Student: The target is a PemK-like protein from Bifidobacterium bifidum: MAAIVIQADDDGGVAVKLTSNPTWHGAGDVQLPEYEHAGLTHLTTARCAQLVRFRRSDLQGFAGRLSRNDAIRVANAVGEVKPEEQVWL

The starting design is an 85-residue minibinder: QSEAEAERLRRRWREFMRDIRPVLQRLLDLLDSGSSEAAEEAVAEMAIQQRRFVKKYPEFPPSHIARIFRVALNSQVEELPPPDD

Backbone model:
């Protein structure tokens, strides 16, 4: 699955889930209008409340970096998610 | 009273997000220029701005403030295995 890495170290890190499902409107959801800049092929939503912990061996491929505007959108959304709204997948 | 404090913290958070946005934009603009001089400037500016925001917004943990800078400046799209469940 596609995900945005928001924190990484030598052992692994934390990422937020991406979805192309247009019906997602929950807390921490932010659309990425410039998704093509990051190598994504469909209009994509970052689900900043849905967290994945990963190890470096879990990385299966780099798709790209977010555009400036999308990176700021994600950073704002991550900052707005309350701890009780977080879901670890 | 605890509702009033919660409302105050929500106002401070909105102020913080409004205040940090142009700083993040400028840092990203510096990184996009592609020069090593601009990259060094962005690192130095980020350190200065993180300290400023920690002092200006004592309501928020310094690690949370640092995380917002890190997320904005380093977000990468990767493929991961599907989560179990």
């Amino acid at each position: 699955m596609a995900a945005i890495v928001i924190q990484a170290d030598d052992d692994g890190g934390v990422a937020v889930k991406l979805t192309s499902n247009p019906t997602w409107h929950g807390a921490g959801d932010v659309q990425l209008p410039e998704y093509e800049h990051a190598g994504l092929t469909h209009l994509t939503t970052a689900r900043c409340a849905q967290l994945v912990r990963f190890r470096r061996s879990d990385l299966q491929g780099f798709a790209g970096r977010l555009s400036r505007n999308d990176a700021i959108r994600v950073a704002n959304a991550v900052g707005e998610v309350k701890p009780e709204e977080q879901v670890w997948l | 009273q605890s509702e009033a404090e919660a409302e105050r913290l929500r106002r401070r958070w909105r102020e913080f997000m409004r205040d940090i946005r142009p700083v993040l934009q400028r840092l990203l603009d510096l990184l996009d220029s592609g020069s090593s001089e601009a990259a060094e400037e962005a690192v130095a500016e980020m350190a200065i701005q993180q300290r400023r925001f920690v002092k200006k917004y004592p309501e928020f943990p310094p690690s949370h403030i640092a995380r917002i800078f890190r997320v904005a400046l380093n977000s990468q799209v990767e493929e991961l295995p599907p989560p179990d469940d």

How does it sit on the target?

Tutor: Every structure and binding outcome here is predicted from a modelled interface, and none is measured. Binder residues 75 to 80 form a strand that pairs with the target's N-terminal strand on one side and its residues 60 to 64 on the other. The binder's first and third helices rest against the target helix spanning R68 to E80.

Student: What does the binder mutation V77L do?

Tutor: Computed binding goes down. This strand valine fits against target L18, L40, A63 and L66. The leucine variant has no reliable placement, so perhaps that hydrophobic pocket lacks room for it.

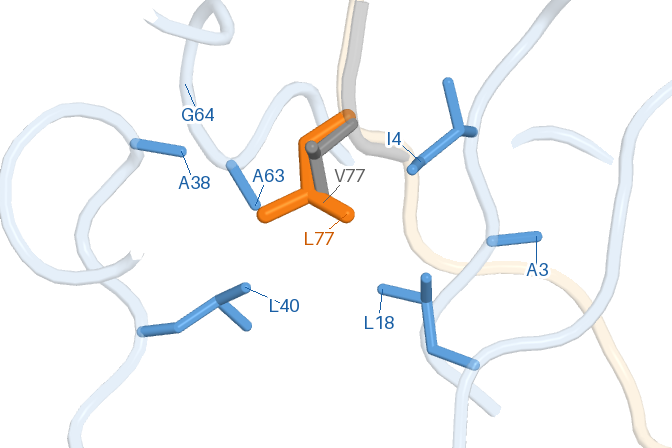
V77L near target L18, L40 and A63, with the old side chain gray, the new one orange and target residues blue. In every panel, a dashed line is a polar contact in that particular model; some don't hold up in repeat predictions, and the text doesn't count them.

Student: And Q76E, next door?

Tutor: It is predicted to be tolerated, without gain. Glutamate keeps the backbone pairing with target V5 and the contacts with F62 and R65, and adds a salt bridge to R65. The cost of taking the charges out of water may offset their attraction.

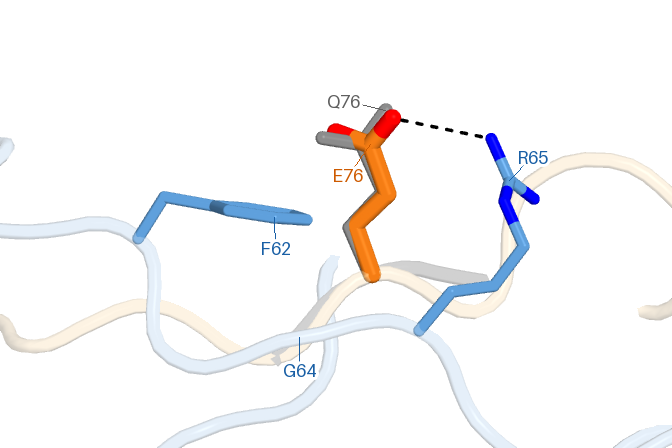
Q76E with target F62, G64 and R65.

Student: What about L80R?

Tutor: The modelled interface deteriorates. Leucine ends the strand against target A3, F54, D58 and L59. No dependable arrangement emerges with arginine, whose charge probably suits this largely nonpolar patch poorly.

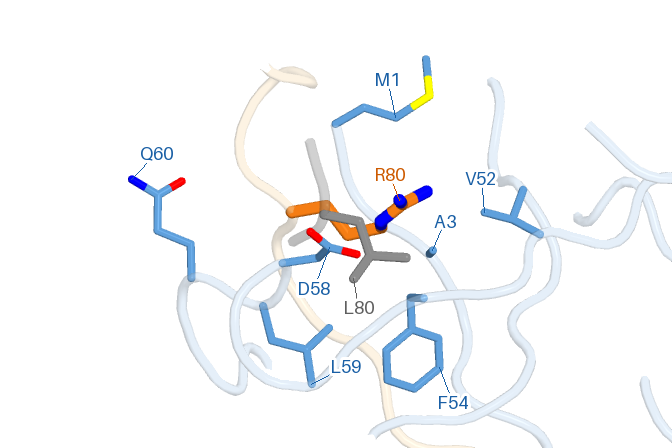
L80R among target A3, F54, D58 and L59.

Student: How does P81V fare?

Tutor: Predicted affinity holds steady. In the loop after the strand, valine touches target D58 and Q60 as proline does. Its backbone NH, which proline lacks, allows a hydrogen bond to D58, but binder L80 loses contact with that residue.

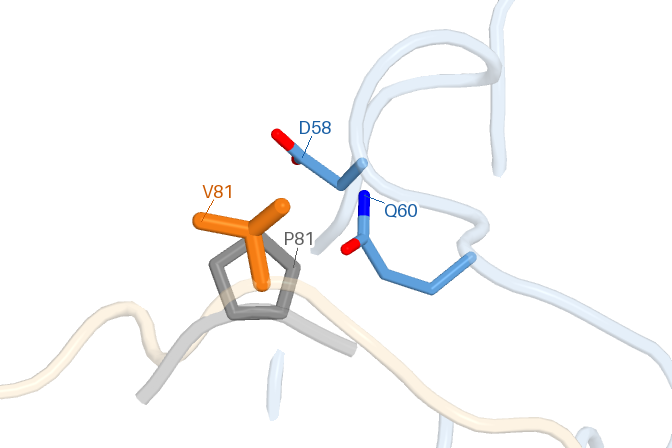
P81V beside target D58 and Q60.

Student: And P81K?

Tutor: Computed binding stays level. Lysine makes the same trade as valine, and despite its positive charge it forms no salt bridge with target D58.

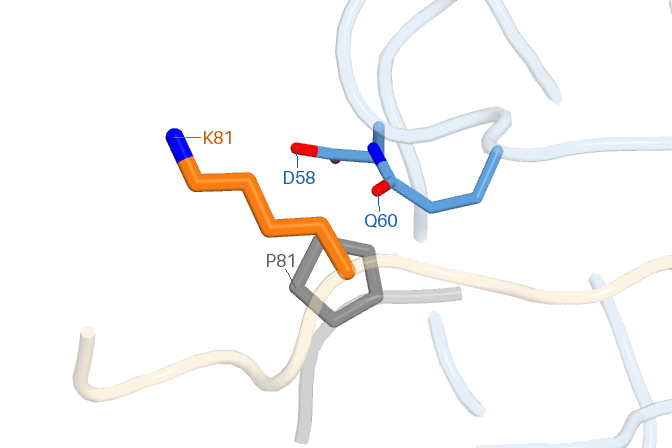
P81K beside target D58 and Q60.

Student: What happens with A72V?

Tutor: It is predicted to be tolerated, with no benefit. This third-helix alanine only grazes target A71 and A75, and valine similarly brushes target R65 and A75, adding little packing.

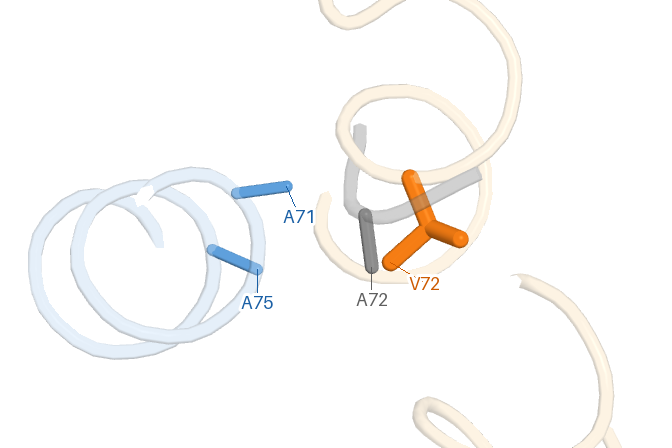
A72V facing target A71 and A75.

Student: What does V77G do?

Tutor: Predicted affinity falls, and the variant cannot be placed reliably. Glycine removes the side chain that meets target L18 and L40 and may loosen the strand. Since leucine also loses, the pocket seems to prefer valine's size and shape.

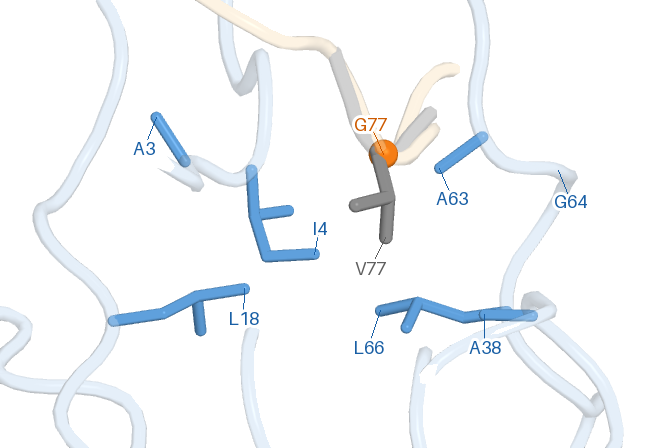
V77G near target L18, A63 and L66.

Student: And P81Y?

Tutor: That is predicted to be damaging, so the starting design remains the running best. The ring may be too bulky beside target D58 and Q60, where valine and lysine fit, but there is no trustworthy structure to confirm it.

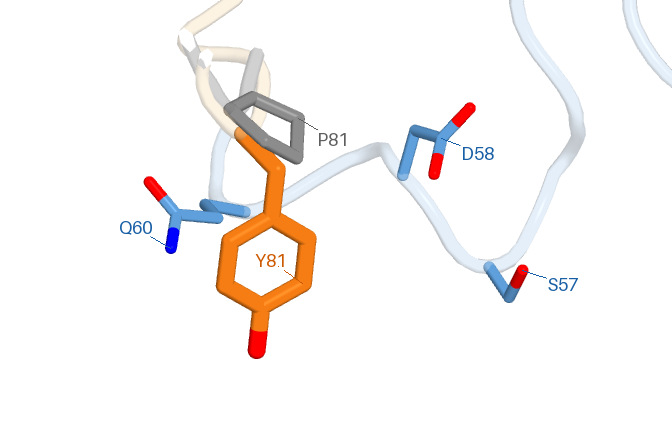
P81Y with target S57, D58 and Q60.

Student: How about V71A?

Tutor: The modelled interface improves, and this variant becomes the running best. In the third helix, alanine gives up valine's contact with target V74, keeps I6, A75 and V78, and gains a backbone hydrogen bond with I6. Binder N74 now touches target V5, binder S75 pairs with that residue's backbone, and binder R67 bonds to the backbone of target V78. The smaller side chain may let the helix settle closer.

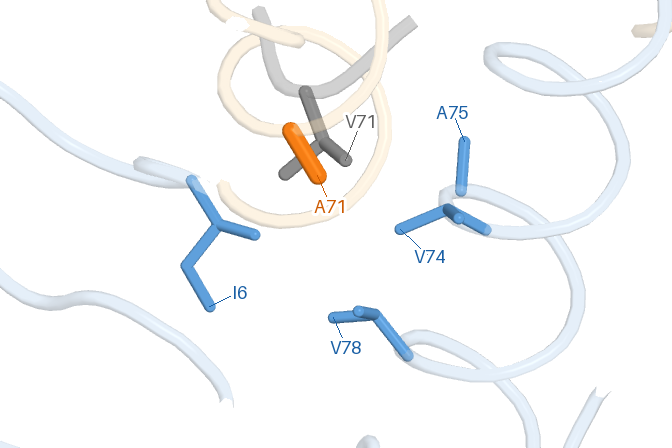
V71A against target I6, V74, A75 and V78.

Student: With V71A carried forward, what does E78V do?

Tutor: Computed binding is about the same. Valine retains the strand's backbone pairing with target A3 and its contacts with V5 and L59. It loses glutamate's packing and hydrogen bond with target F62, and takes over packing against A3 from binder L80.

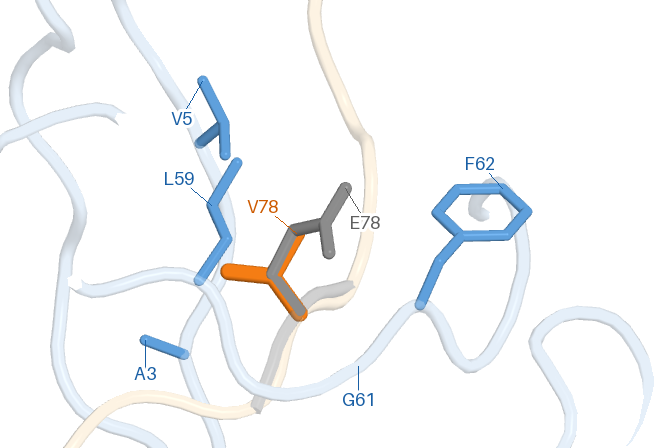
E78V near target A3, V5, L59 and F62.

Student: And L73V?

Tutor: Predicted affinity is essentially unchanged. This third-helix position bonds to target R65 through its backbone, which either residue can do. Binder S75 gains a hydrogen bond to R65, without evident benefit.

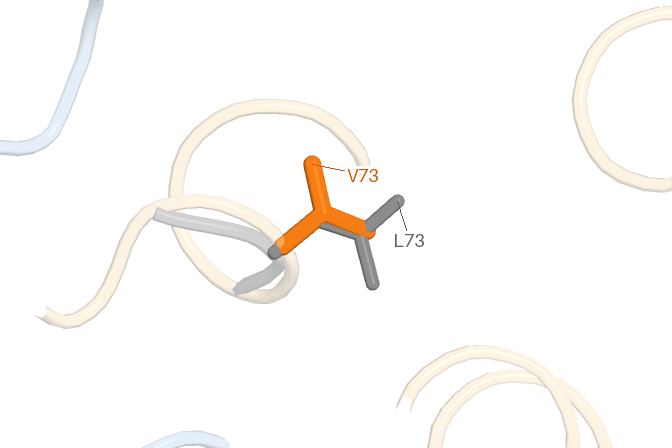
L73V, with no target residue close enough to be drawn.

Student: What about S75Q?

Tutor: Computed binding goes down sharply. Serine begins the strand, nestling against target L66 and making backbone hydrogen bonds with V5 and L66. The glutamine variant has no convincing fit, possibly because the longer side chain crowds this junction and disturbs the pairing.

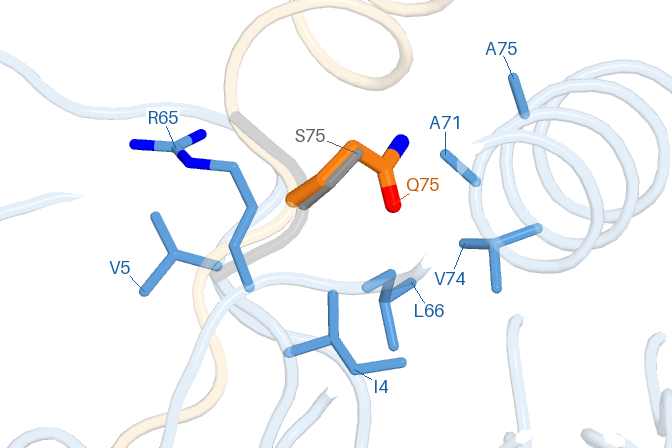
S75Q among target V5, R65, L66 and A71.

Student: How does E78W fare?

Tutor: It is predicted to be tolerated, and the running best stays. Tryptophan keeps the pairing with target A3 and lies against V5, L59, G61 and F62, though the hydrogen bond to F62 goes. With such different residues accepted, the backbone seems to matter most here.

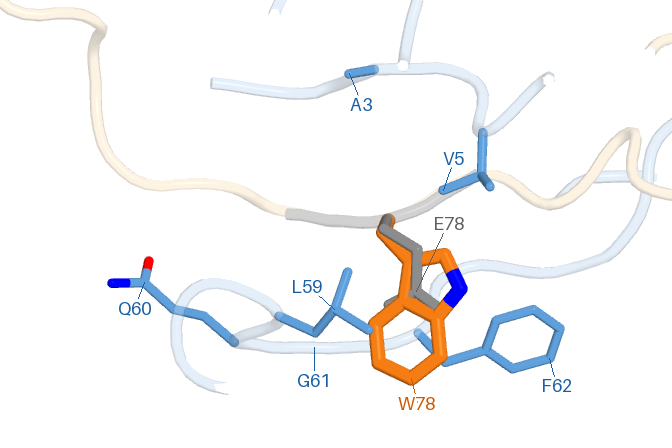
E78W alongside target V5, L59, G61 and F62.

Student: And A72M?

Tutor: The modelled interface deteriorates, leaving the binder's position uncertain. Alanine's light touch on target A71 and A75 need not mean open space: there may be room for valine but not for the longer methionine.

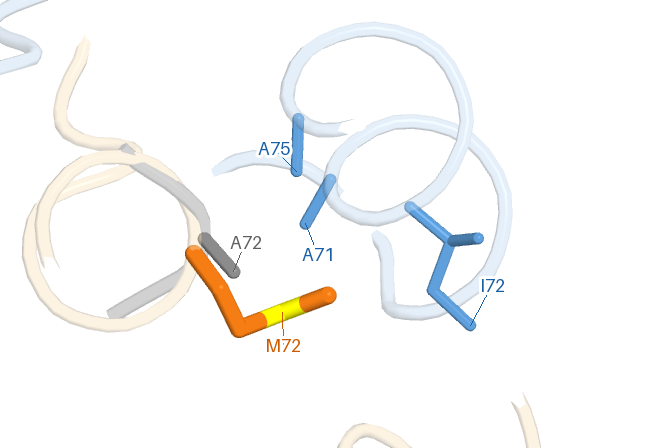
A72M facing target A71, I72 and A75.

Student: What does A72W do?

Tutor: Predicted affinity falls steeply, again with no reliable placement. A large, rigid ring faring this badly supports the inference that space against the target helix is limited.

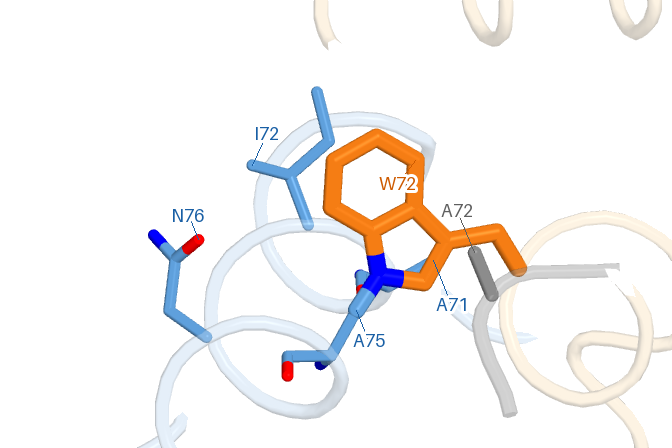
A72W facing target A71, I72, A75 and N76.

Student: How about W13F?

Tutor: Computed binding goes up greatly, and the mutation joins V71A in the running best. In the first helix, phenylalanine rests on target G79 and E80 just as tryptophan does. Elsewhere, binder S75 gains a hydrogen bond to target R65, and binder V77 loses contact with target L66. The smaller ring may sit more easily, but these contacts do not explain so large a gain.

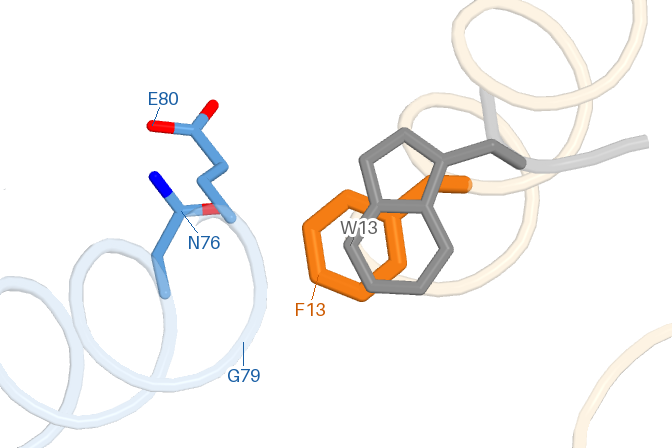
W13F near target N76, G79 and E80.

Student: And Q25L?

Tutor: It is predicted to be advantageous and is kept. At this first-helix position, both residues lie against target R68 and I72. Leucine probably matches the isoleucine and the arginine's hydrocarbon stem better than a polar amide does.

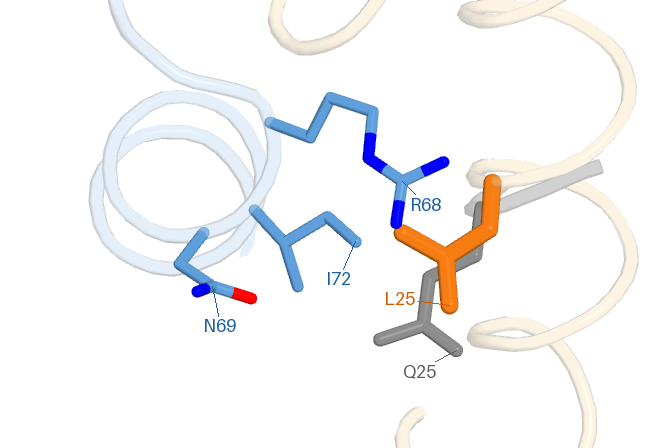
Q25L beside target R68, N69 and I72.

Student: Which design is best overall?

Tutor: The one combining W13F, Q25L and V71A. Its computed binding is far above the starting design's, and its interface is modelled with confidence.

Its sequence is: QSEAEAERLRRRFREFMRDIRPVLLRLLDLLDSGSSEAAEEAVAEMAIQQRRFVKKYPEFPPSHIARIFRAALNSQVEELPPPDD

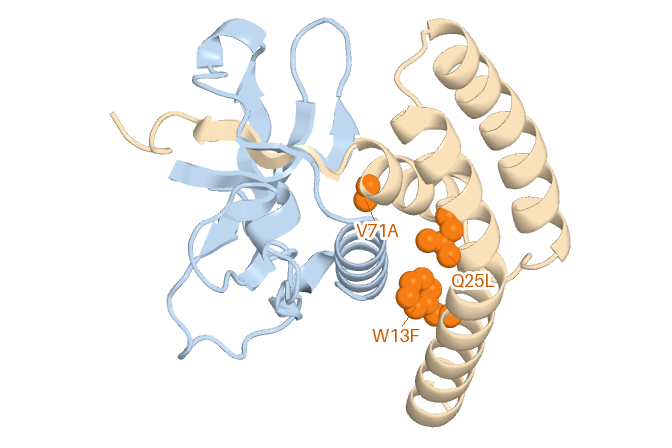
The final complex, with the target pale blue, the binder pale orange and the side chains changed by W13F, Q25L and V71A as orange spheres.

Student: So what does this target want from a binder?

Tutor: The predictions favor a strand at binder positions 75 to 80, with backbone hydrogen bonds along both edges. It does best with a small serine at 75, valine at 77 against target L18 and L40, and leucine at 80 against target F54 and L59. In the binder's helices, they favor alanine at 71, phenylalanine at 13 over target G79 and E80, and nonpolar leucine at 25 against target I72, near the salt bridge from binder D29 to target R68.

Binder positions 73, 76 and 78 accept the substitutions tried, and 81 accepts valine or lysine, all without predicted gain. The changes to avoid are a longer side chain at 75, methionine or tryptophan at 72, a larger or missing side chain at 77, arginine at 80 and a tyrosine ring at 81.